# Tuning a nanobody against a hyacinth Bowman-Birk inhibitor

The starting design is a 126-residue nanobody (VHH) with no dependable predicted placement on its target, Bowman-Birk type proteinase inhibitor A4 from Hyacinthus orientalis. Every structure here, and every gain, loss or tie, is computed rather than measured.

Target sequence: WPPVEGRPSCKRCGACTRMWPPEANRCVCDDIVPQCHEGCSKCEKVDTRSGKPLYQCQSFEYYNCAA

Starting nanobody: QVQLVESGGGLVQAGGSLRLSCAASGRTDSIYMMGWYRQAPGKQRELVAAITTRDIAVYGDFVKGRFTISRGNAKNTVYLQMNSLSVEDTAVYYCAAIDITGRGTVVLSDDSVDYWGQGTQVTVSS

This is the structural model for those sequences.
């Protein structure tokens, strides 16, 4: 797994694996953002009715989740 | 409540393929994730693959691209396509479902599973 220090932040993690060690955990990030982070394997546009293009990462990735 | 029924297990030669199916019935509208865990004799039950209602999949590290989880049209069925099987894949494979419990993060551990199937034996011969 990649180093913890370089991981993207996620404000709301929806689901996470439970691996040993904990640094091996991957999560789904529920954040809706103007642009997915570069490590996102599946970035999908979200229909928000705002007309503004927003996206959500639709893959399990290595994040630093907020508490 | 929710009942999970597995099928597709059996005996297969190393290098072969199997496809497991799991159908959920009952009050399935609150299921957030479905997936597969396996347990070999003398080992702890471990995650093989899981998929969310948004079709987001995760795999155990030992899978190494050999297995694919997918959902059926009605979202009540999950499939596990297992390719390139080896003797180390011999185990009982359990279908699992996790119910949505609120706004928190869902943790994919065996103690977070709300519903288990009966298990289906997969045996890989050399």
């Amino acid at each position: 797994w990649p180093p913890v220090e370089g991981r993207p932040s996620c404000k709301r993690c929806g689901a996470c694996t439970r691996m040993w060690p904990p640094e091996a955990n991957r999560c789904v990030c529920d954040d809706i953002v103007p642009q997915c982070h570069e490590g996102c394997s599946k970035c999908e546009k979200v229909d928000t009715r705002s007309g503004k293009p927003l996206y959500q990462c639709q893959s399990f990735e290595y994040y630093n989740c907020a508490a | 409540q929710v009942q999970l029924v597995e099928s597709g297990g059996g005996l297969v030669q190393a290098g072969g393929s199997l496809r497991l199916s799991c159908a959920a019935s009952g009050r399935t509208d609150s299921i957030y994730m479905m997936g597969w865990y396996r347990q070999a004799p003398g080992k702890q039950r471990e995650l093989v693959a899981a998929i969310t209602t948004r079709d987001i999949a995760v795999y155990g590290d030992f899978v190494k691209g050999r297995f694919t989880i997918s959902r059926g049209n009605a979202k009540n069925t999950v499939y596990l396509q297992m390719n390139s099987l080896s003797v180390e894949d011999t185990a009982v494979y359990y279908c699992a479902a996790i119910d949505i419990t609120g706004r928190g993060t869902v943790v994919l551990s065996d103690d977070s599973v709300d519903y288990w199937g009966q298990g289906t034996q997969v045996t890989v011969s050399s």

Numbering runs sequentially along each chain and follows no antibody scheme.

## Trial 1

With p.Arg54Tyr/p.Val106Met, computed binding goes down. CDR2 trades a positive charge for an aromatic ring, and CDR3 takes a longer, more flexible hydrophobic side chain. Neither design docks reliably, so contacts cannot explain the drop.

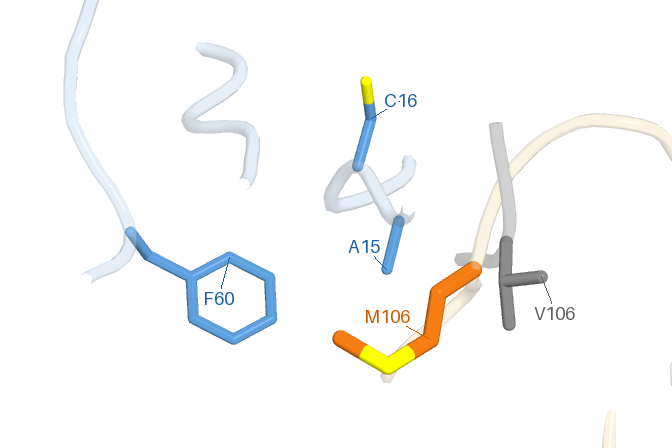
The p.Val106Met site near target Ala15, Cys16 and Phe60, with the old binder laid onto the new pose (old side chain gray, new orange, target residues blue). Each close-up shows one of several predicted models, with close polar atoms joined by dashes; the discussion ignores those that don't recur across predictions.

## Trial 2

The combination p.Val58Asp/p.Thr105Pro/p.Leu108Ile/p.Ser109Gly is inferior to the start by the score. It puts a short acid in CDR2 and gives CDR3 a rigid proline, a β-branched isoleucine and a flexible glycine. The placement remains uncertain, and no single substitution can be blamed.

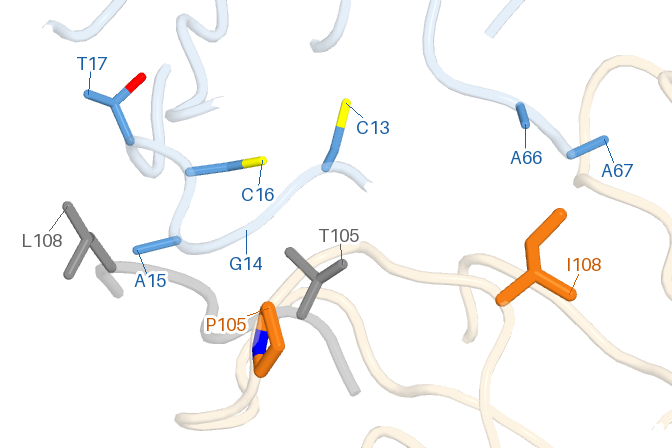
The p.Thr105Pro/p.Leu108Ile sites with target Cys13 through Thr17, Ala66 and Ala67.

## Trial 3

Again made from the start, p.Val58Phe/p.Thr105Val/p.Val106Gly/p.Ser109Gly is expected to reduce affinity. CDR2 gains a ring, while CDR3 loses two hydroxyls and acquires two glycines. A floppier loop might cost more to order, but there is no trustworthy complex to support that idea.

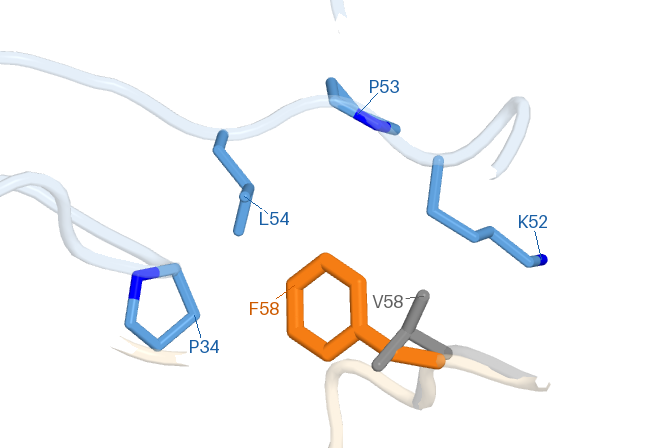
The p.Val58Phe site near target Pro34, Lys52, Pro53 and Leu54, with the old binder overlaid on the new pose.

## Trial 4

For p.Thr52Phe/p.Arg54His/p.Val107Gln/p.Leu108Ile, computed binding goes down relative to the start. CDR2 receives two rings and loses an arginine, and CDR3 position 107 turns polar. The model still cannot place the nanobody, leaving the cause open.

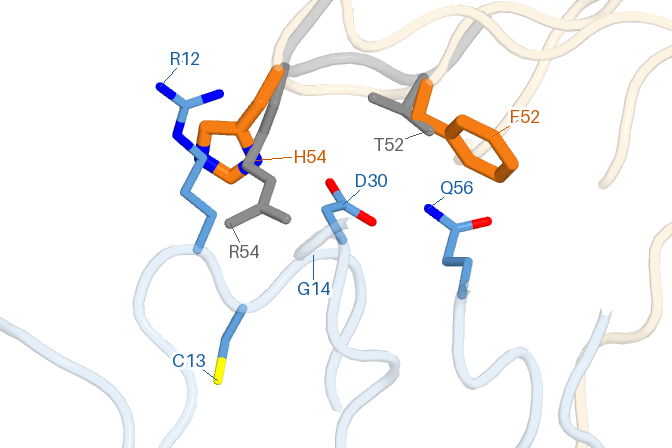
The p.Thr52Phe/p.Arg54His sites near target Arg12, Cys13, Gly14, Asp30 and Gln56, with the old binder overlaid on the new pose.

## Trial 5

The set p.Thr52Val/p.Ala57Thr/p.Val58Glu/p.Thr101Leu leaves computed binding about the same. One threonine each in CDR2 and CDR3 becomes hydrophobic, while CDR2 positions 57 and 58 gain a hydroxyl and an acid. No dependable interface emerges, and the start is retained.

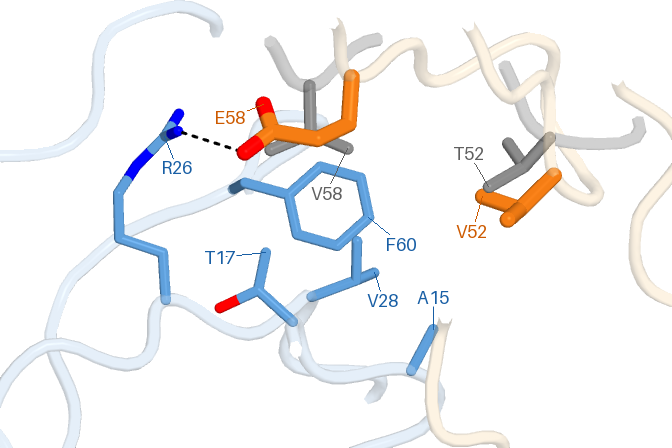
The p.Thr52Val/p.Val58Glu sites with target Ala15, Thr17, Arg26, Val28 and Phe60.

## Trial 6

Introducing p.Tyr59Glu/p.Arg103Gln gives a design inferior to the start by the score. An acid replaces a CDR2 aromatic, and CDR3 loses a positive charge. Making the binder more negative in this way does not settle its position on the target.

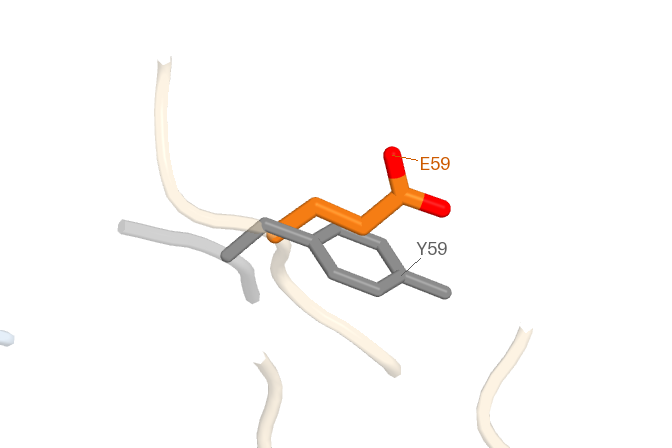
The p.Tyr59Glu site, with no target residue near enough to draw.

## Trial 7

The pair p.Asp55Glu/p.Val106Phe is expected to reduce affinity compared with the start. It lengthens a CDR2 acid and puts a bulky ring in CDR3. With the docking unresolved, there are no contacts to interpret.

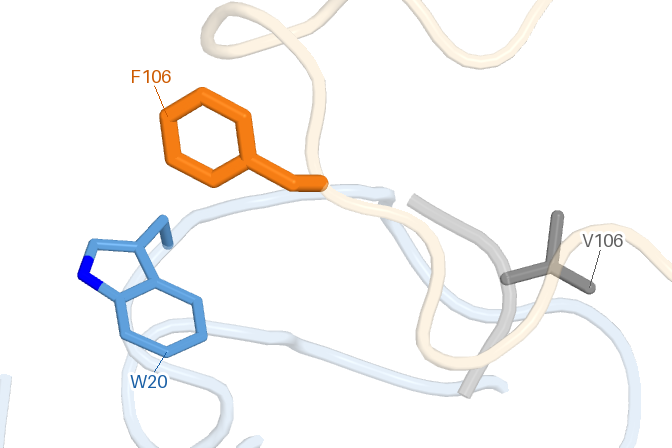
The p.Val106Phe site near target Trp20, with the old binder overlaid on the new pose.

## Trial 8

After p.Tyr32Trp/p.Asp55Glu/p.Ile56Glu/p.Gly104Thr, computed binding goes down. The CDR1 ring grows, CDR2 gets adjacent glutamates, and CDR3 gives up a glycine. The pose is too uncertain to say which matters, and the start remains the best design so far.

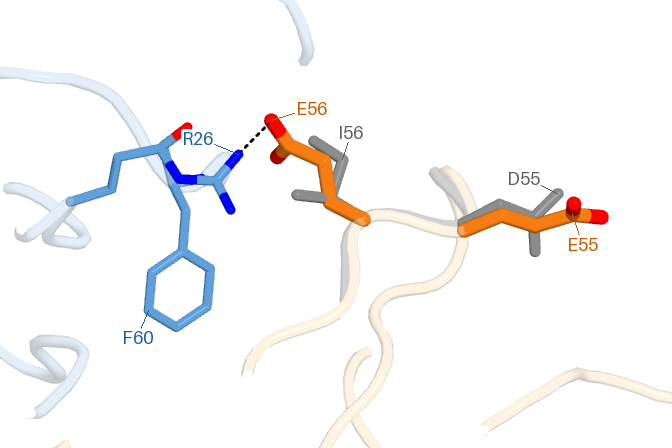
The p.Asp55Glu/p.Ile56Glu sites near target Arg26 and Phe60, with the old binder overlaid on the new pose.

## Trial 9

The pair p.Thr105Pro/p.Val107Tyr is superior to the start by the score and is carried forward. The nanobody now has a credible pose, with CDR3 Pro105 resting against target Cys16 and Tyr107 against target Cys16 and Arg18.

Proline may help preorganize the loop, and tyrosine offers a broad face suited to an arginine side chain. The same proline appears in the unsuccessful combination of trial 2, so it does not guarantee a gain, and neither substitution is tested alone.

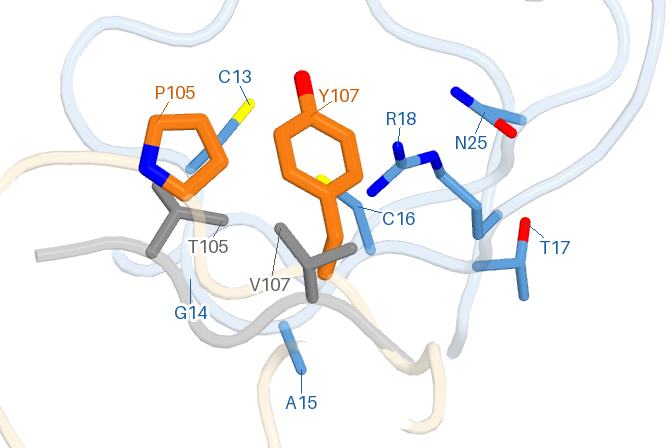
The p.Thr105Pro/p.Val107Tyr sites with target Cys13 through Arg18 and Asn25.

## Trial 10

Adding p.Ala57Thr/p.Ile100Arg is expected to enhance affinity, and both substitutions are kept. In CDR3, Ile100 has no lasting contact, whereas Arg100 forms a salt bridge with target Asp30 and a hydrogen bond to the backbone of target Cys13. It also lies against target Arg12, so the new bonds presumably outweigh some repulsion between like charges.

In CDR2, Ala57 only grazes target Phe60, and Thr57 has no steady partner. Elsewhere, binder Tyr32 gains a hydrogen bond to target Asp30, binder Arg54 loses one to target Gln58, and binder Ile56 leaves target Ser59.

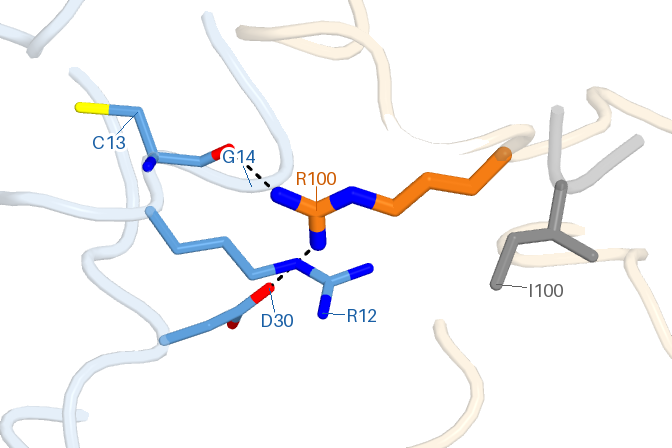
The p.Ile100Arg site with target Arg12, Cys13, Gly14 and Asp30.

## Trial 11

With p.Ile56Val/p.Leu108Ile, computed binding goes up, making this the best design so far. The smaller Val56 in CDR2 retains isoleucine's packing against target Val28 and Gln58. In CDR3, Ile108 keeps leucine's backbone hydrogen bond with target Cys16 and its contacts with Cys16 and Phe60, and also reaches target Ala15.

β-branching favors an extended backbone, which may suit this pairing, though the two substitutions cannot be separated. Binder Tyr32 also settles against target Asp30, and binder Arg54 exchanges a hydrogen bond to target Gln56 for one from its backbone to target Gln58.

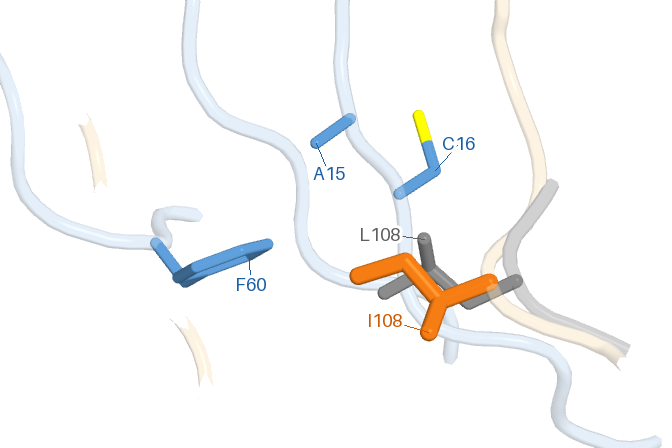
The p.Leu108Ile site with target Ala15, Cys16 and Phe60.

## Trial 12

The set p.Val58Glu/p.Arg103Asp/p.Ser109Gly/p.Ser112Asp is superior by the score and is adopted. Where CDR2 Val58 touches only target Phe60, Glu58 adds packing against target Thr17 and a salt bridge with target Arg26. In CDR3, Asp103 and Asp112 replace residues without steady contacts and pair with target Arg12 and Arg18, respectively. Gly109 gives up serine's hydrogen bond and most of its contact with Arg18.

Binder Arg54 now forms a salt bridge with target Asp30 and hydrogen bonds to the backbones of target Cys29 and Cys57, losing its backbone bond to Gln58. Binder Tyr32 and Met33 stop packing against target Asp30 and Ala15, respectively.

Matching acids to target arginines is the likely benefit. Glu58 is also part of the tie in trial 5, which suggests that any value it has depends on an established pose or its companions.

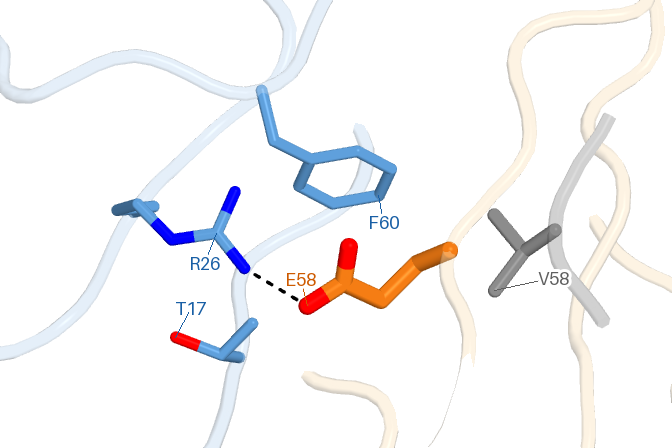
The p.Val58Glu site with target Thr17, Arg26 and Phe60.

## Trial 13

Next, p.Met33Leu/p.Thr52Ile/p.Thr101Tyr/p.Asp110Val is expected to enhance affinity, and all four are kept. In CDR2, Thr52 merely brushes target Ala15, while Ile52 makes a hydrophobic contact with target Val28. That is a plausible source of the gain, but CDR1 position 33 and CDR3 positions 101 and 110, which lack steady contacts before and after, could act through loop shape.

Binder Asp103 takes over from Arg100 in packing against target Arg12. Binder Tyr32 loses its hydrogen bond to target Asp30, and binder Pro105 its packing against target Cys13.

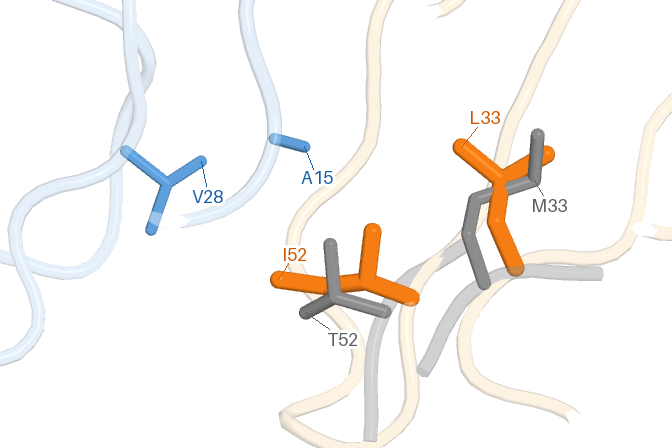
The p.Met33Leu/p.Thr52Ile sites with target Ala15 and Val28.

## Trial 14

The CDR3 pair p.Gly104Val/p.Ile108Phe roughly ties with the best design so far and is not kept. Position 104 only skims target Cys13 either way. Phe108 adds packing against target Ala15 and Cys16 to that with Thr17 and Phe60, but loses the backbone hydrogen bond with Cys16. The salt bridge between binder Asp103 and target Arg12 also disappears, so extra packing and lost polar bonds may cancel.

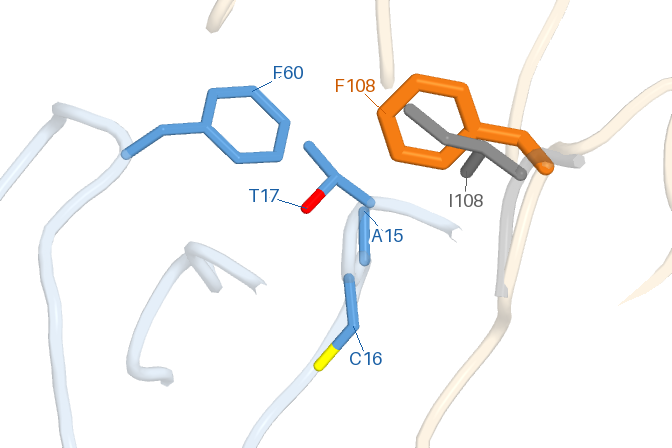
The p.Ile108Phe site with target Ala15, Cys16, Thr17 and Phe60.

## Trial 15

With p.Val56Ile/p.Asp103Gly, computed binding is essentially unchanged, and the trial 13 design stays. CDR2 Ile56 keeps target Val28, Gln58 and Phe60 as partners but drops Ser59. CDR3 Gly103 loses the salt bridge and close packing with target Arg12, and binder Ile108 leaves target Phe60. Binder Pro105 now rests against target Cys13 and Cys16, which may compensate.

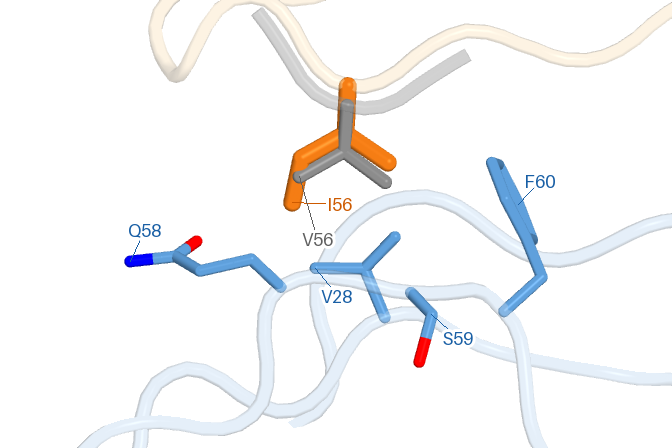
The p.Val56Ile site with target Val28, Gln58, Ser59 and Phe60.

## Trial 16

The combination p.Ile52Thr/p.Glu58Phe/p.Asp103Gly/p.Ile108Leu is inferior by the score and is discarded. In CDR2, Thr52 loses target Val28, and Phe58 lies against target Ala15, Val28 and Phe60 but cannot form the salt bridge with Arg26. In CDR3, Gly103 forfeits the bridge with target Arg12, while Leu108 keeps its backbone bond but shifts from target Thr17 and Phe60 to Ala15 and Cys16.

Binder Arg54 loses its contacts with target Cys29, Asp30 and Gln56 and meets target Ile32, while binder Tyr32 regains Asp30. Since Gly103 is tolerated in trial 15, the combined loss of salt bridges is a likelier explanation than that substitution alone.

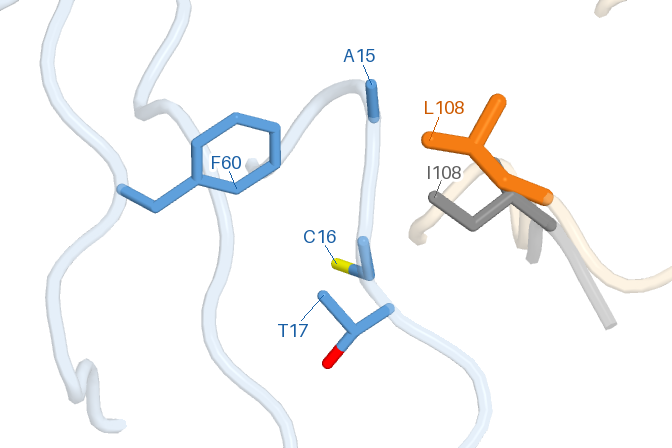
The p.Ile108Leu site with target Ala15, Cys16, Thr17 and Phe60.

## The final design and what the target wants

The best design overall comes from trial 13 and carries every substitution from trials 9 through 13. It is far superior to the start by the score, and its interface is predicted with confidence.

Final nanobody: QVQLVESGGGLVQAGGSLRLSCAASGRTDSIYLMGWYRQAPGKQRELVAAIITRDVTEYGDFVKGRFTISRGNAKNTVYLQMNSLSVEDTAVYYCAAIDRYGDGPVYIGVDDVDYWGQGTQVTVSS

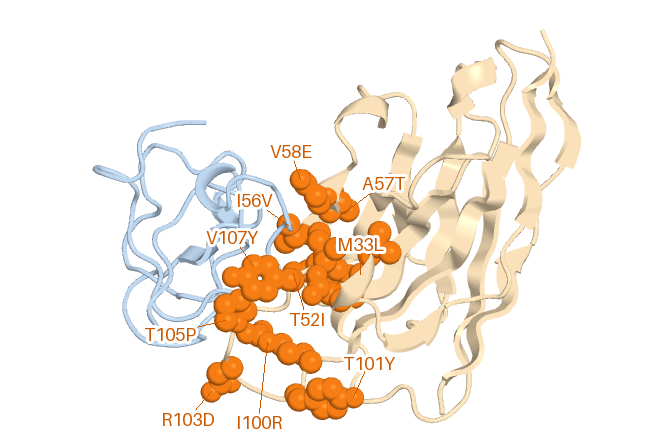
The whole final complex, with the target pale blue, the binder pale orange and side chains that differ from the start as orange spheres.

The predictions favor a CDR3 that runs along the target loop from Gly14 to Arg18. Binder Val106 pairs backbone to backbone with target Gly14 and Cys16, and binder Ile108 with Cys16. Aromatics accompany this pairing: binder Tyr107 against target Cys16 and Arg18, and binder Tyr32 against target Gly14 and Ala15. In CDR2, branched hydrophobic residues at 52 and 56 cover target Val28, with 56 extending to Phe60.

Around that core, the predictions favor charges matched to specific partners. Binder Glu58, Asp103 and Asp112 meet target Arg26, Arg12 and Arg18, respectively, although the Asp103 bridge appears dispensable. Binder Arg54 and Arg100 share target Asp30 and also bond to the target backbone.

The models argue against giving up several salt bridges together, and show no net gain when extra bulk at binder position 108 comes with lost polar bonds. Because every trial combines substitutions, these preferences are best supported as a set.